# Mutating a minibinder against RimM

The target is ribosome maturation factor RimM from an Acidiferrobacteraceae bacterium.

Target sequence: MAKNIYSSLGSEGHNRGAFDAPIILGEISGLFGVRGEVRVFDYSRKRGDILKYDPWLIERDGKWNETSVRNSRHHQETLVVHLEGFDDRDLSRTLIGTKVAIKQSQLPKLNDGEFYWHELEGLAVINDNGHEFGTIEKFIETGANDVFVVRGEKERLIPYTKDVVIEVDFRRNLVLVKWELDY

Starting binder sequence: DDEEDERLFDEFDELMKQLREAGEKLKEGKGSPEEYMKIYDEAEEVAKKILPNIVEYVKHVAKKLMQ

Predicted complex (target, then binder):
């Protein structure tokens, strides 16, 4: 079973596919008060979920740096957050526009055979006859089953079910499916 | 500048509250699609003044409201 932890907005962040790439969940958007607190837009699937994680990663000068969340609260459409070491408005102003992320290792462990959608994105999709359909672009929730969109010579919608998905092989970066070419 | 930024956030927060309320009325078969779209457009204009990515947040909220 595949699980989504992003809104569509959160999945549109920076460099996906880099080694242990951070999972972008928010953006620092403004200042609050006089003690260096900042406003953060939380792009996670449920509002406030980003607060479950500590430390955060913030992007500065093309690098991801750990920062501890000293204090946080909801405030209207944003969170108000006091990041450790950012006690001064002028210093905190330098953070406006930066992305907030977490490490993949901070995600809750899933049961055996369950994967996060972001883990499956970009994997090649190959059937049991060796035909490559392309790569997983995204997932679509339906009322019955999740469907993954495979981008190749043509776009295919393939159900993520036990009858269709034979194996997910991260060593070879592929998903083996029982799915016919001829539609 | 700081005071203007705070005013922009206050305005944005108010518009998003109005957008959510108008969207709920539409789901109930009440309210005006024209009023909803006006609030949506205003929220996007304020979002642009804060940060470009906040425009995408407005679109996300609107999409979720209509599900």
């Amino acid at each position: 079973m595949a699980k989504n932890i992003y809104s569509s907005l959160g999945s549109e962040g920076h460099n996906r596919g880099a080694f242990d790439a951070p999972i972008i969940l928010g953006e620092i958007s403004g200042l609050f008060g006089v003690r260096g607190e900042v406003r953060v837009f939380d792009y996670s699937r449920k509002r406030g979920d980003i607060l479950k994680y500590d430390p955060w990663l913030i992007e500065r000068d093309g690098k991801w740096n750990e920062t501890s969340v000293r204090n946080s609260r909801h405030h209207q459409e944003t969170l108000v957050v006091h990041l450790e070491g950012f006690d001064d408005r002028d210093l905190s102003r330098t953070l406006i526009g930066t992305k907030v992320a977490i490490k993949q290792s901070q995600l809750p462990k899933l049961n055996d055979g369950e994967f996060y959608w972001h883990e499956l994105e970009g994997l090649a999709v190959i059937n049991d006859n060796g035909h490559e359909f392309g790569t997983i672009e995204k997932f679509i929730e339906t009322g019955a089953n999740d469907v993954f969109v495979v981008r190749g010579e043509k776009e295919r919608l393939i159900p993520y079910t036990k009858d269709v998905v034979i194996e997910v092989d991260f060593r070879r970066n592929l998903v083996l499916v029982k799915w016919e070419l001829d539609y | 500048d700081d005071e203007e930024d705070e005013r922009l956030f206050d305005e944005f927060d108010e518009l998003m509250k109005q957008l959510r309320e108008a969207g709920e009325k539409l789901k109930e078969g009440k309210g005006s699609p024209e009023e909803y779209m006006k609030i949506y457009d205003e929220a996007e204009e304020v979002a642009k003044k804060i940060l470009p990515n906040i425009v995408e947040y407005v679109k996300h909220v609107a999409k979720k409201l209509m599900q």

All structures and binding effects here are computed, and confirming them would take experiments.

1. What does tryptophan in place of the binder's Phe9 do? Prediction: the variant is expected to bind better, and it becomes the current lead. Phe9, in the first helix, rests against the target's Ser29, Gly30, Arg39 and Phe41. Tryptophan keeps these partners and reaches Thr78, so its larger ring probably covers the strand surface more fully. Elsewhere, the binder's His60 gains a hydrogen bond to target Ser8.

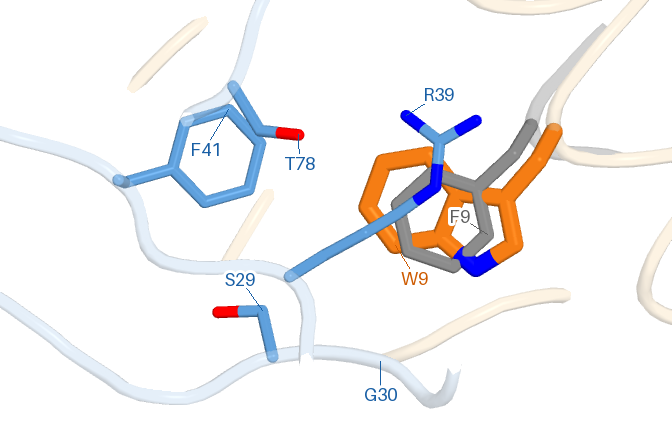
Tryptophan (orange) in place of Phe9 (gray), with target Ser29, Gly30, Arg39, Phe41 and Thr78 in blue. Throughout, dashed lines are the polar contacts of just the one model drawn; the discussion ignores those that don't recur across predictions.

2. What about tyrosine in place of Phe12 and glutamine in place of Lys17, both in the binder's first helix? Prediction: computed binding is much weaker, so neither is kept. Phe12 lies against the target's Phe41 and Glu77, while Lys17 only grazes Glu77. The variant cannot be placed reliably on the target. Tyrosine's hydroxyl may fit poorly here, but the two mutations' effects cannot be separated.

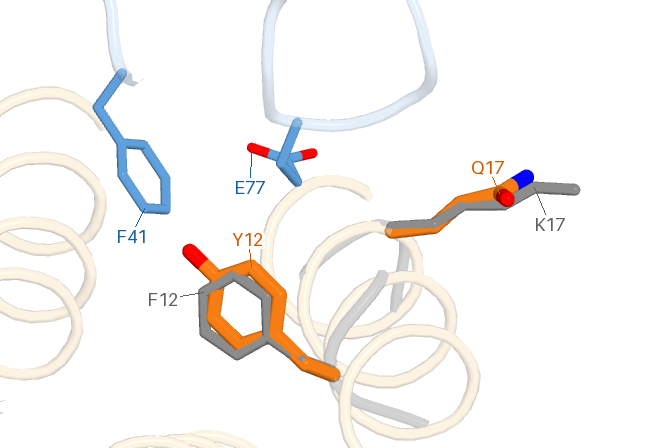
Tyrosine in place of Phe12 and glutamine in place of Lys17, overlaid on the earlier pose beside target Phe41 and Glu77.

3. How does leucine in place of the binder's Ile50 fare? Prediction: modelled binding is about the same, and isoleucine stays. Ile50, in the second helix, just brushes the target's Ser29, and leucine makes no lasting contact. Swapping similar hydrophobic side chains at the edge of the interface seems to matter little.

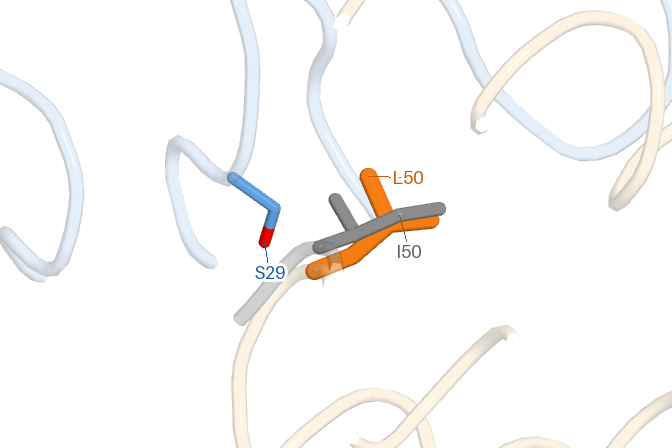
Leucine in place of Ile50, with target Ser29.

4. What if the binder has glutamine in place of Asp13, serine in place of Ile54 and tyrosine in place of His60? Prediction: the combination is expected to hurt greatly, and the current lead stands. Asp13 forms a salt bridge with target Arg39 and a hydrogen bond to the backbone of Glu77. In the binder's third helix, Ile54 touches target Ser29 and Phe41, and His60 hydrogen-bonds to target Ser8. No dependable complex emerges for the variant. Losing the charge pair is plausibly costly, though any of the mutations could contribute.

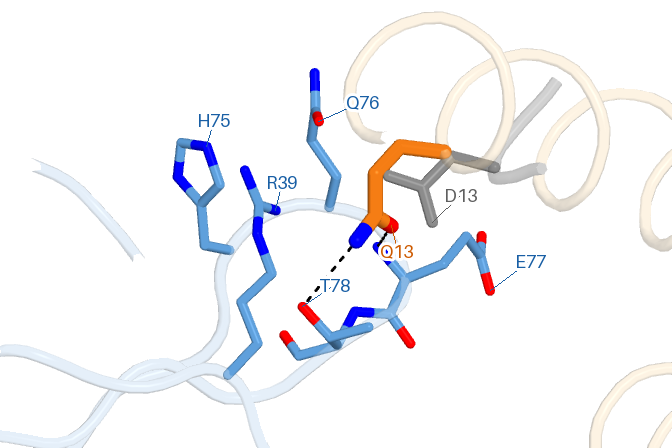
Glutamine in place of Asp13, with target Arg39, Gln76 and Glu77 among the surrounding residues.

5. What happens with arginine in place of the binder's Met16? Prediction: the computed effect is strongly negative, so methionine remains. Met16 leans from the first helix onto the target's Glu77. Arginine could in principle pair with that acid, yet the variant has no trustworthy bound arrangement. Perhaps another positive charge is unwelcome where the binder's Arg20 already engages Glu77, close to the target's Arg47.

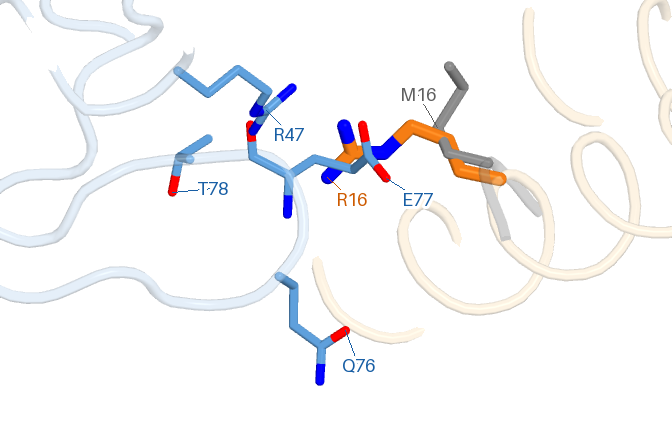
Arginine in place of Met16, overlaid on the earlier pose with target Arg47, Gln76, Glu77 and Thr78.

6. How about serine in place of the binder's Asp2? Prediction: the variant is expected to bind far worse and is set aside. At the start of the first helix, Asp2 forms salt bridges with the target's Arg89 and Arg93. Neutral serine cannot replace them, and the binder's placement becomes uncertain, suggesting that this charge pairing anchors the end of the helix.

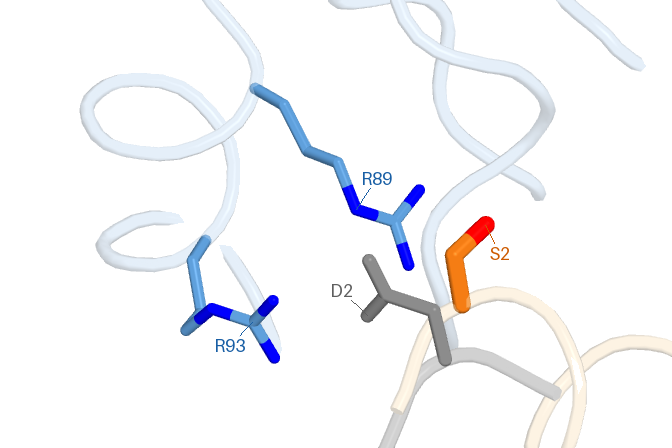
Serine in place of Asp2, with target Arg89 and Arg93.

7. What follows from arginine in place of Asp13 and asparagine in place of Lys17 on the binder? Prediction: modelled binding is far weaker, and both mutations are dropped. Position 13 now presents a positive charge to target Arg39, its former salt-bridge partner. Repulsion is a likely explanation, but there is no reliable structure to inspect, and the mutation at the peripheral Lys17 cannot be ruled out.

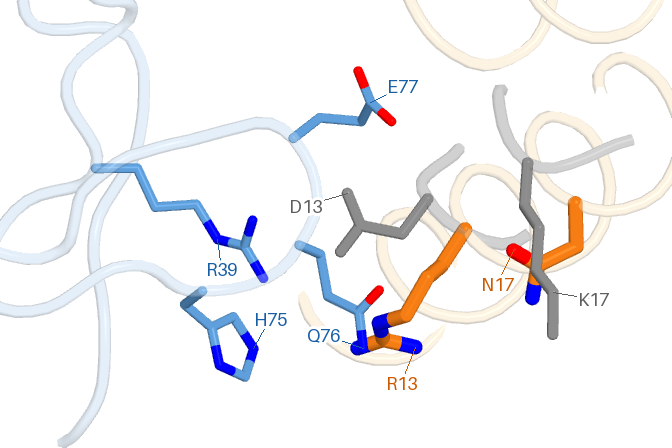
Arginine in place of Asp13 and asparagine in place of Lys17, overlaid on the earlier pose with target Arg39, His75, Gln76 and Glu77.

8. What does valine in place of the binder's Ile54 do? Prediction: it is expected to help, and this variant becomes the current lead. Valine keeps contact with target Phe41 but lets go of Ser29, and the binder shifts. Its Tyr57 and His60 now meet target Tyr43, and its Lys64 hydrogen-bonds to the backbone of target Arg45, while the bond to target Ser8 disappears. The smaller side chain may let the third helix settle against this loop.

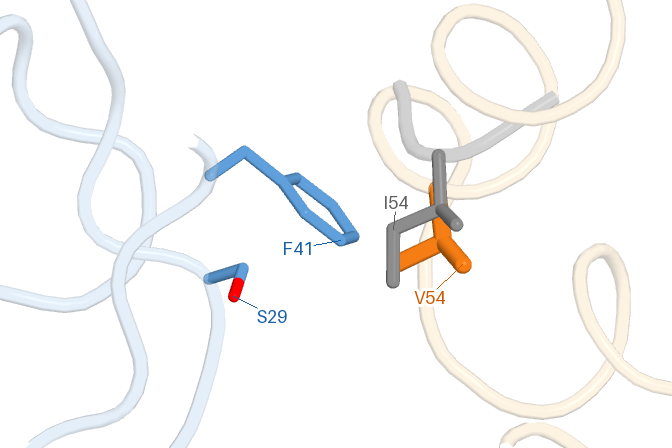
Valine in place of Ile54, with target Ser29 and Phe41.

9. How does the binder fare with methionine in place of Arg20 and asparagine in place of Leu65? Prediction: it is computed to bind much worse, so the current lead is unchanged. Arg20, in the first helix, forms a salt bridge with target Glu77 despite sitting near target Arg47. Methionine touches Glu77 but cannot pair with its charge. Position 65, in the third helix, has no persistent target contact either way, making the lost bridge the more visible suspect, although asparagine could also destabilize that helix.

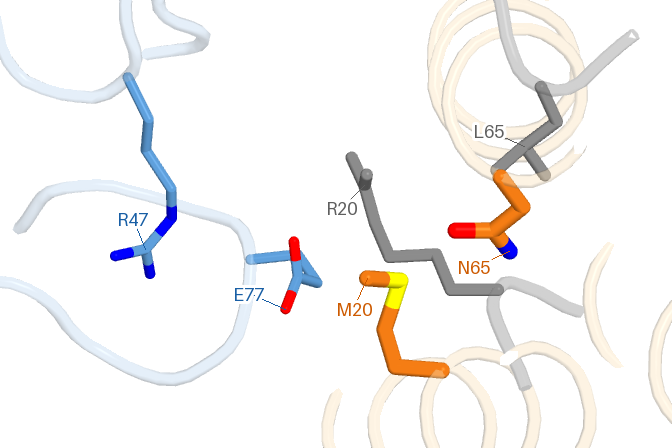
Methionine in place of Arg20 and asparagine in place of Leu65, with target Arg47 and Glu77.

10. What about leucine in place of the binder's Lys63? Prediction: the computed effect is roughly neutral, and lysine is retained. Lys63 reaches from the third helix to the target's Leu9. Leucine gives up that contact, which apparently contributes little.

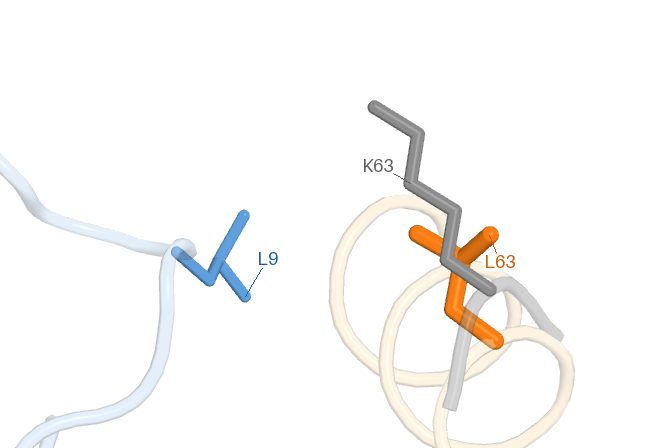
Leucine in place of Lys63, with target Leu9.

11. What happens with tyrosine in place of the binder's Trp9? Prediction: the mutation is expected to hurt badly, so tryptophan stays. Tyrosine hydrogen-bonds to the side chain and backbone of target Ser29, but loses Gly30 and Thr78. The binder also moves, taking its His60 away from target Tyr43. The new hydrogen bonds seem a poor trade for tryptophan's broad, flat surface.

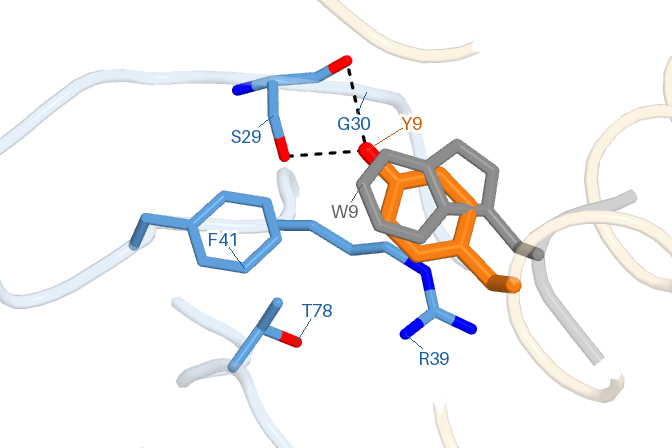
Tyrosine in place of Trp9, with target Ser29, Gly30, Arg39, Phe41 and Thr78.

12. What if the binder carries glutamate in place of Asp5 and phenylalanine in place of His60? Prediction: computed binding is stronger, and both mutations join the current lead. Asp5, in the first helix, has no regular target partner, whereas the longer glutamate forms salt bridges with target Arg89 and Arg93. Phe60 keeps histidine's contact with target Tyr43, though not Leu9, and offers a more hydrophobic ring. Either mutation, or both, could account for the gain.

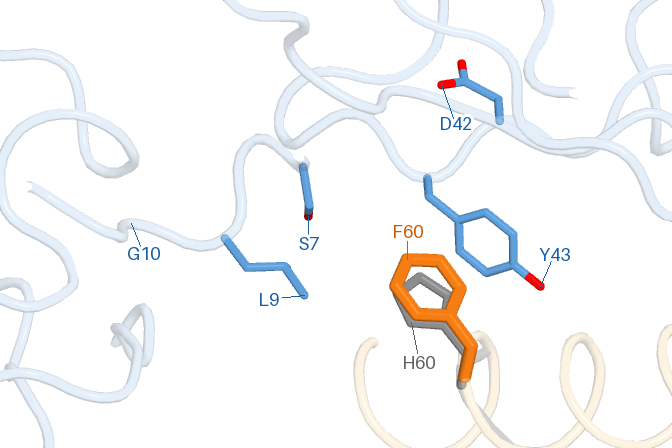
Phenylalanine in place of His60, with target Ser7, Leu9, Gly10, Asp42 and Tyr43.

13. How do aspartate in place of Glu6, glutamate in place of Asp41 and alanine in place of Val54 affect the binder? Prediction: the modelled effect is positive, and all three are carried forward. Position 6 still only skims target Arg89, position 41 in the second helix stays out of regular contact, and Ala54 touches target Phe41 as valine does. The binder's Trp9 regains a contact with target Thr78 that the previous variant lacks, but the contacts do not clearly explain the improvement.

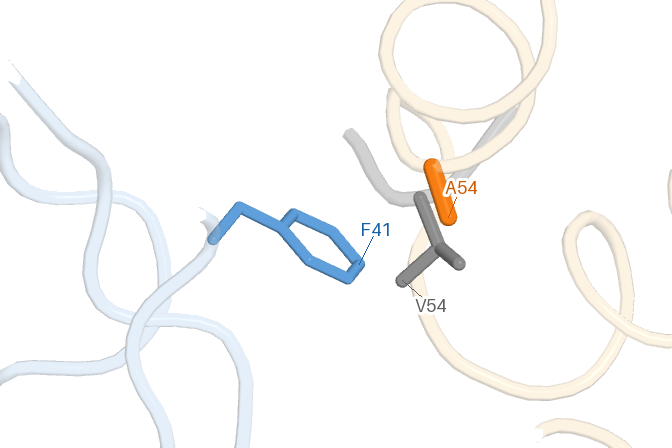
Alanine in place of Val54, with target Phe41.

14. What does leucine in place of the binder's Phe12 do? Prediction: the variant is expected to bind far worse, and phenylalanine is kept. Leucine fails to maintain the ring's contacts with target Phe41 and Glu77, and the binder's Asp13 and Tyr57 lose hydrogen bonds to that glutamate. Hydrophobicity alone appears insufficient; the ring's reach and shape probably matter.

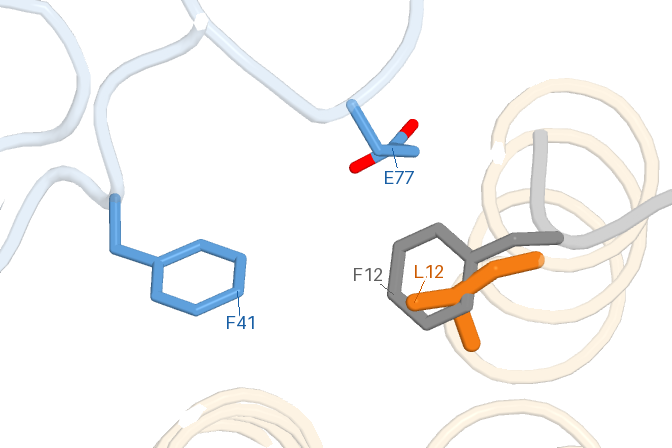
Leucine in place of Phe12, with target Phe41 and Glu77.

15. How about tryptophan in place of the binder's Arg20? Prediction: modelled binding is weaker, so arginine remains. Tryptophan lies against target Arg47 and Glu77, removing both the like-charge encounter and the salt bridge. Together with the methionine variant, this suggests that pairing with Glu77 outweighs any repulsion from Arg47.

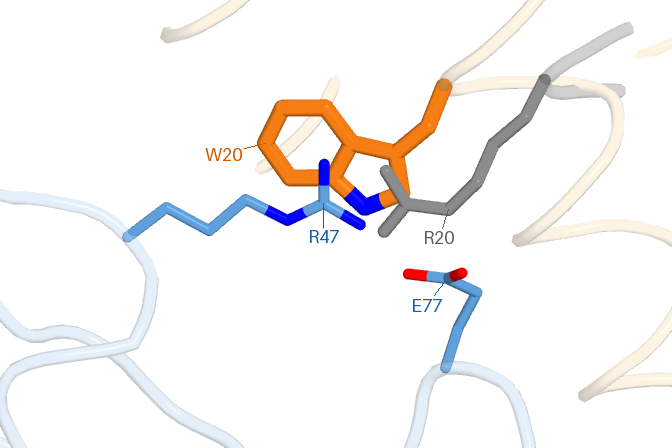
Tryptophan in place of Arg20, with target Arg47 and Glu77.

The best design overall is variant 13, which differs from the start by carrying Glu5, Asp6, Trp9, Glu41, Ala54 and Phe60. It is predicted to bind far better than the starting binder, and its interface is modelled with confidence.

Final binder sequence: DDEEEDRLWDEFDELMKQLREAGEKLKEGKGSPEEYMKIYEEAEEVAKKILPNAVEYVKFVAKKLMQ

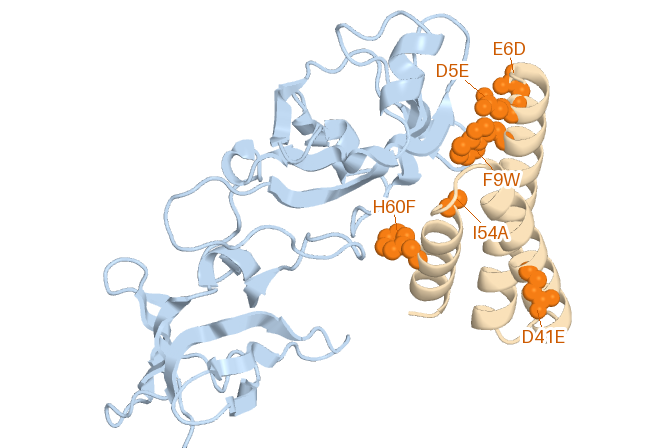
The final complex, with the target pale blue, the binder pale orange and side chains that differ from the start as orange spheres.

What does RimM want from a binder? Along the first helix, the predictions favor complementary charges: acids at positions 2 and 5 for target Arg89 and Arg93, aspartate at 13 for target Arg39, and arginine at 20 for target Glu77. Among these, they favor tryptophan at 9 and phenylalanine at 12 against target Phe41, and methionine at 16 beside Glu77.

On the binder's third helix, they favor a small nonpolar residue at 54, with Tyr57 and Phe60 meeting target Tyr43. The support for Glu5, Asp13, Ala54 and Phe60 comes from combined mutations, and that for Tyr57 from contacts alone. The predictions argue against removing the binder's paired charges, adding arginine at 13 or 16, or trading the rings at 9 and 12 for smaller or hydroxyl-bearing side chains.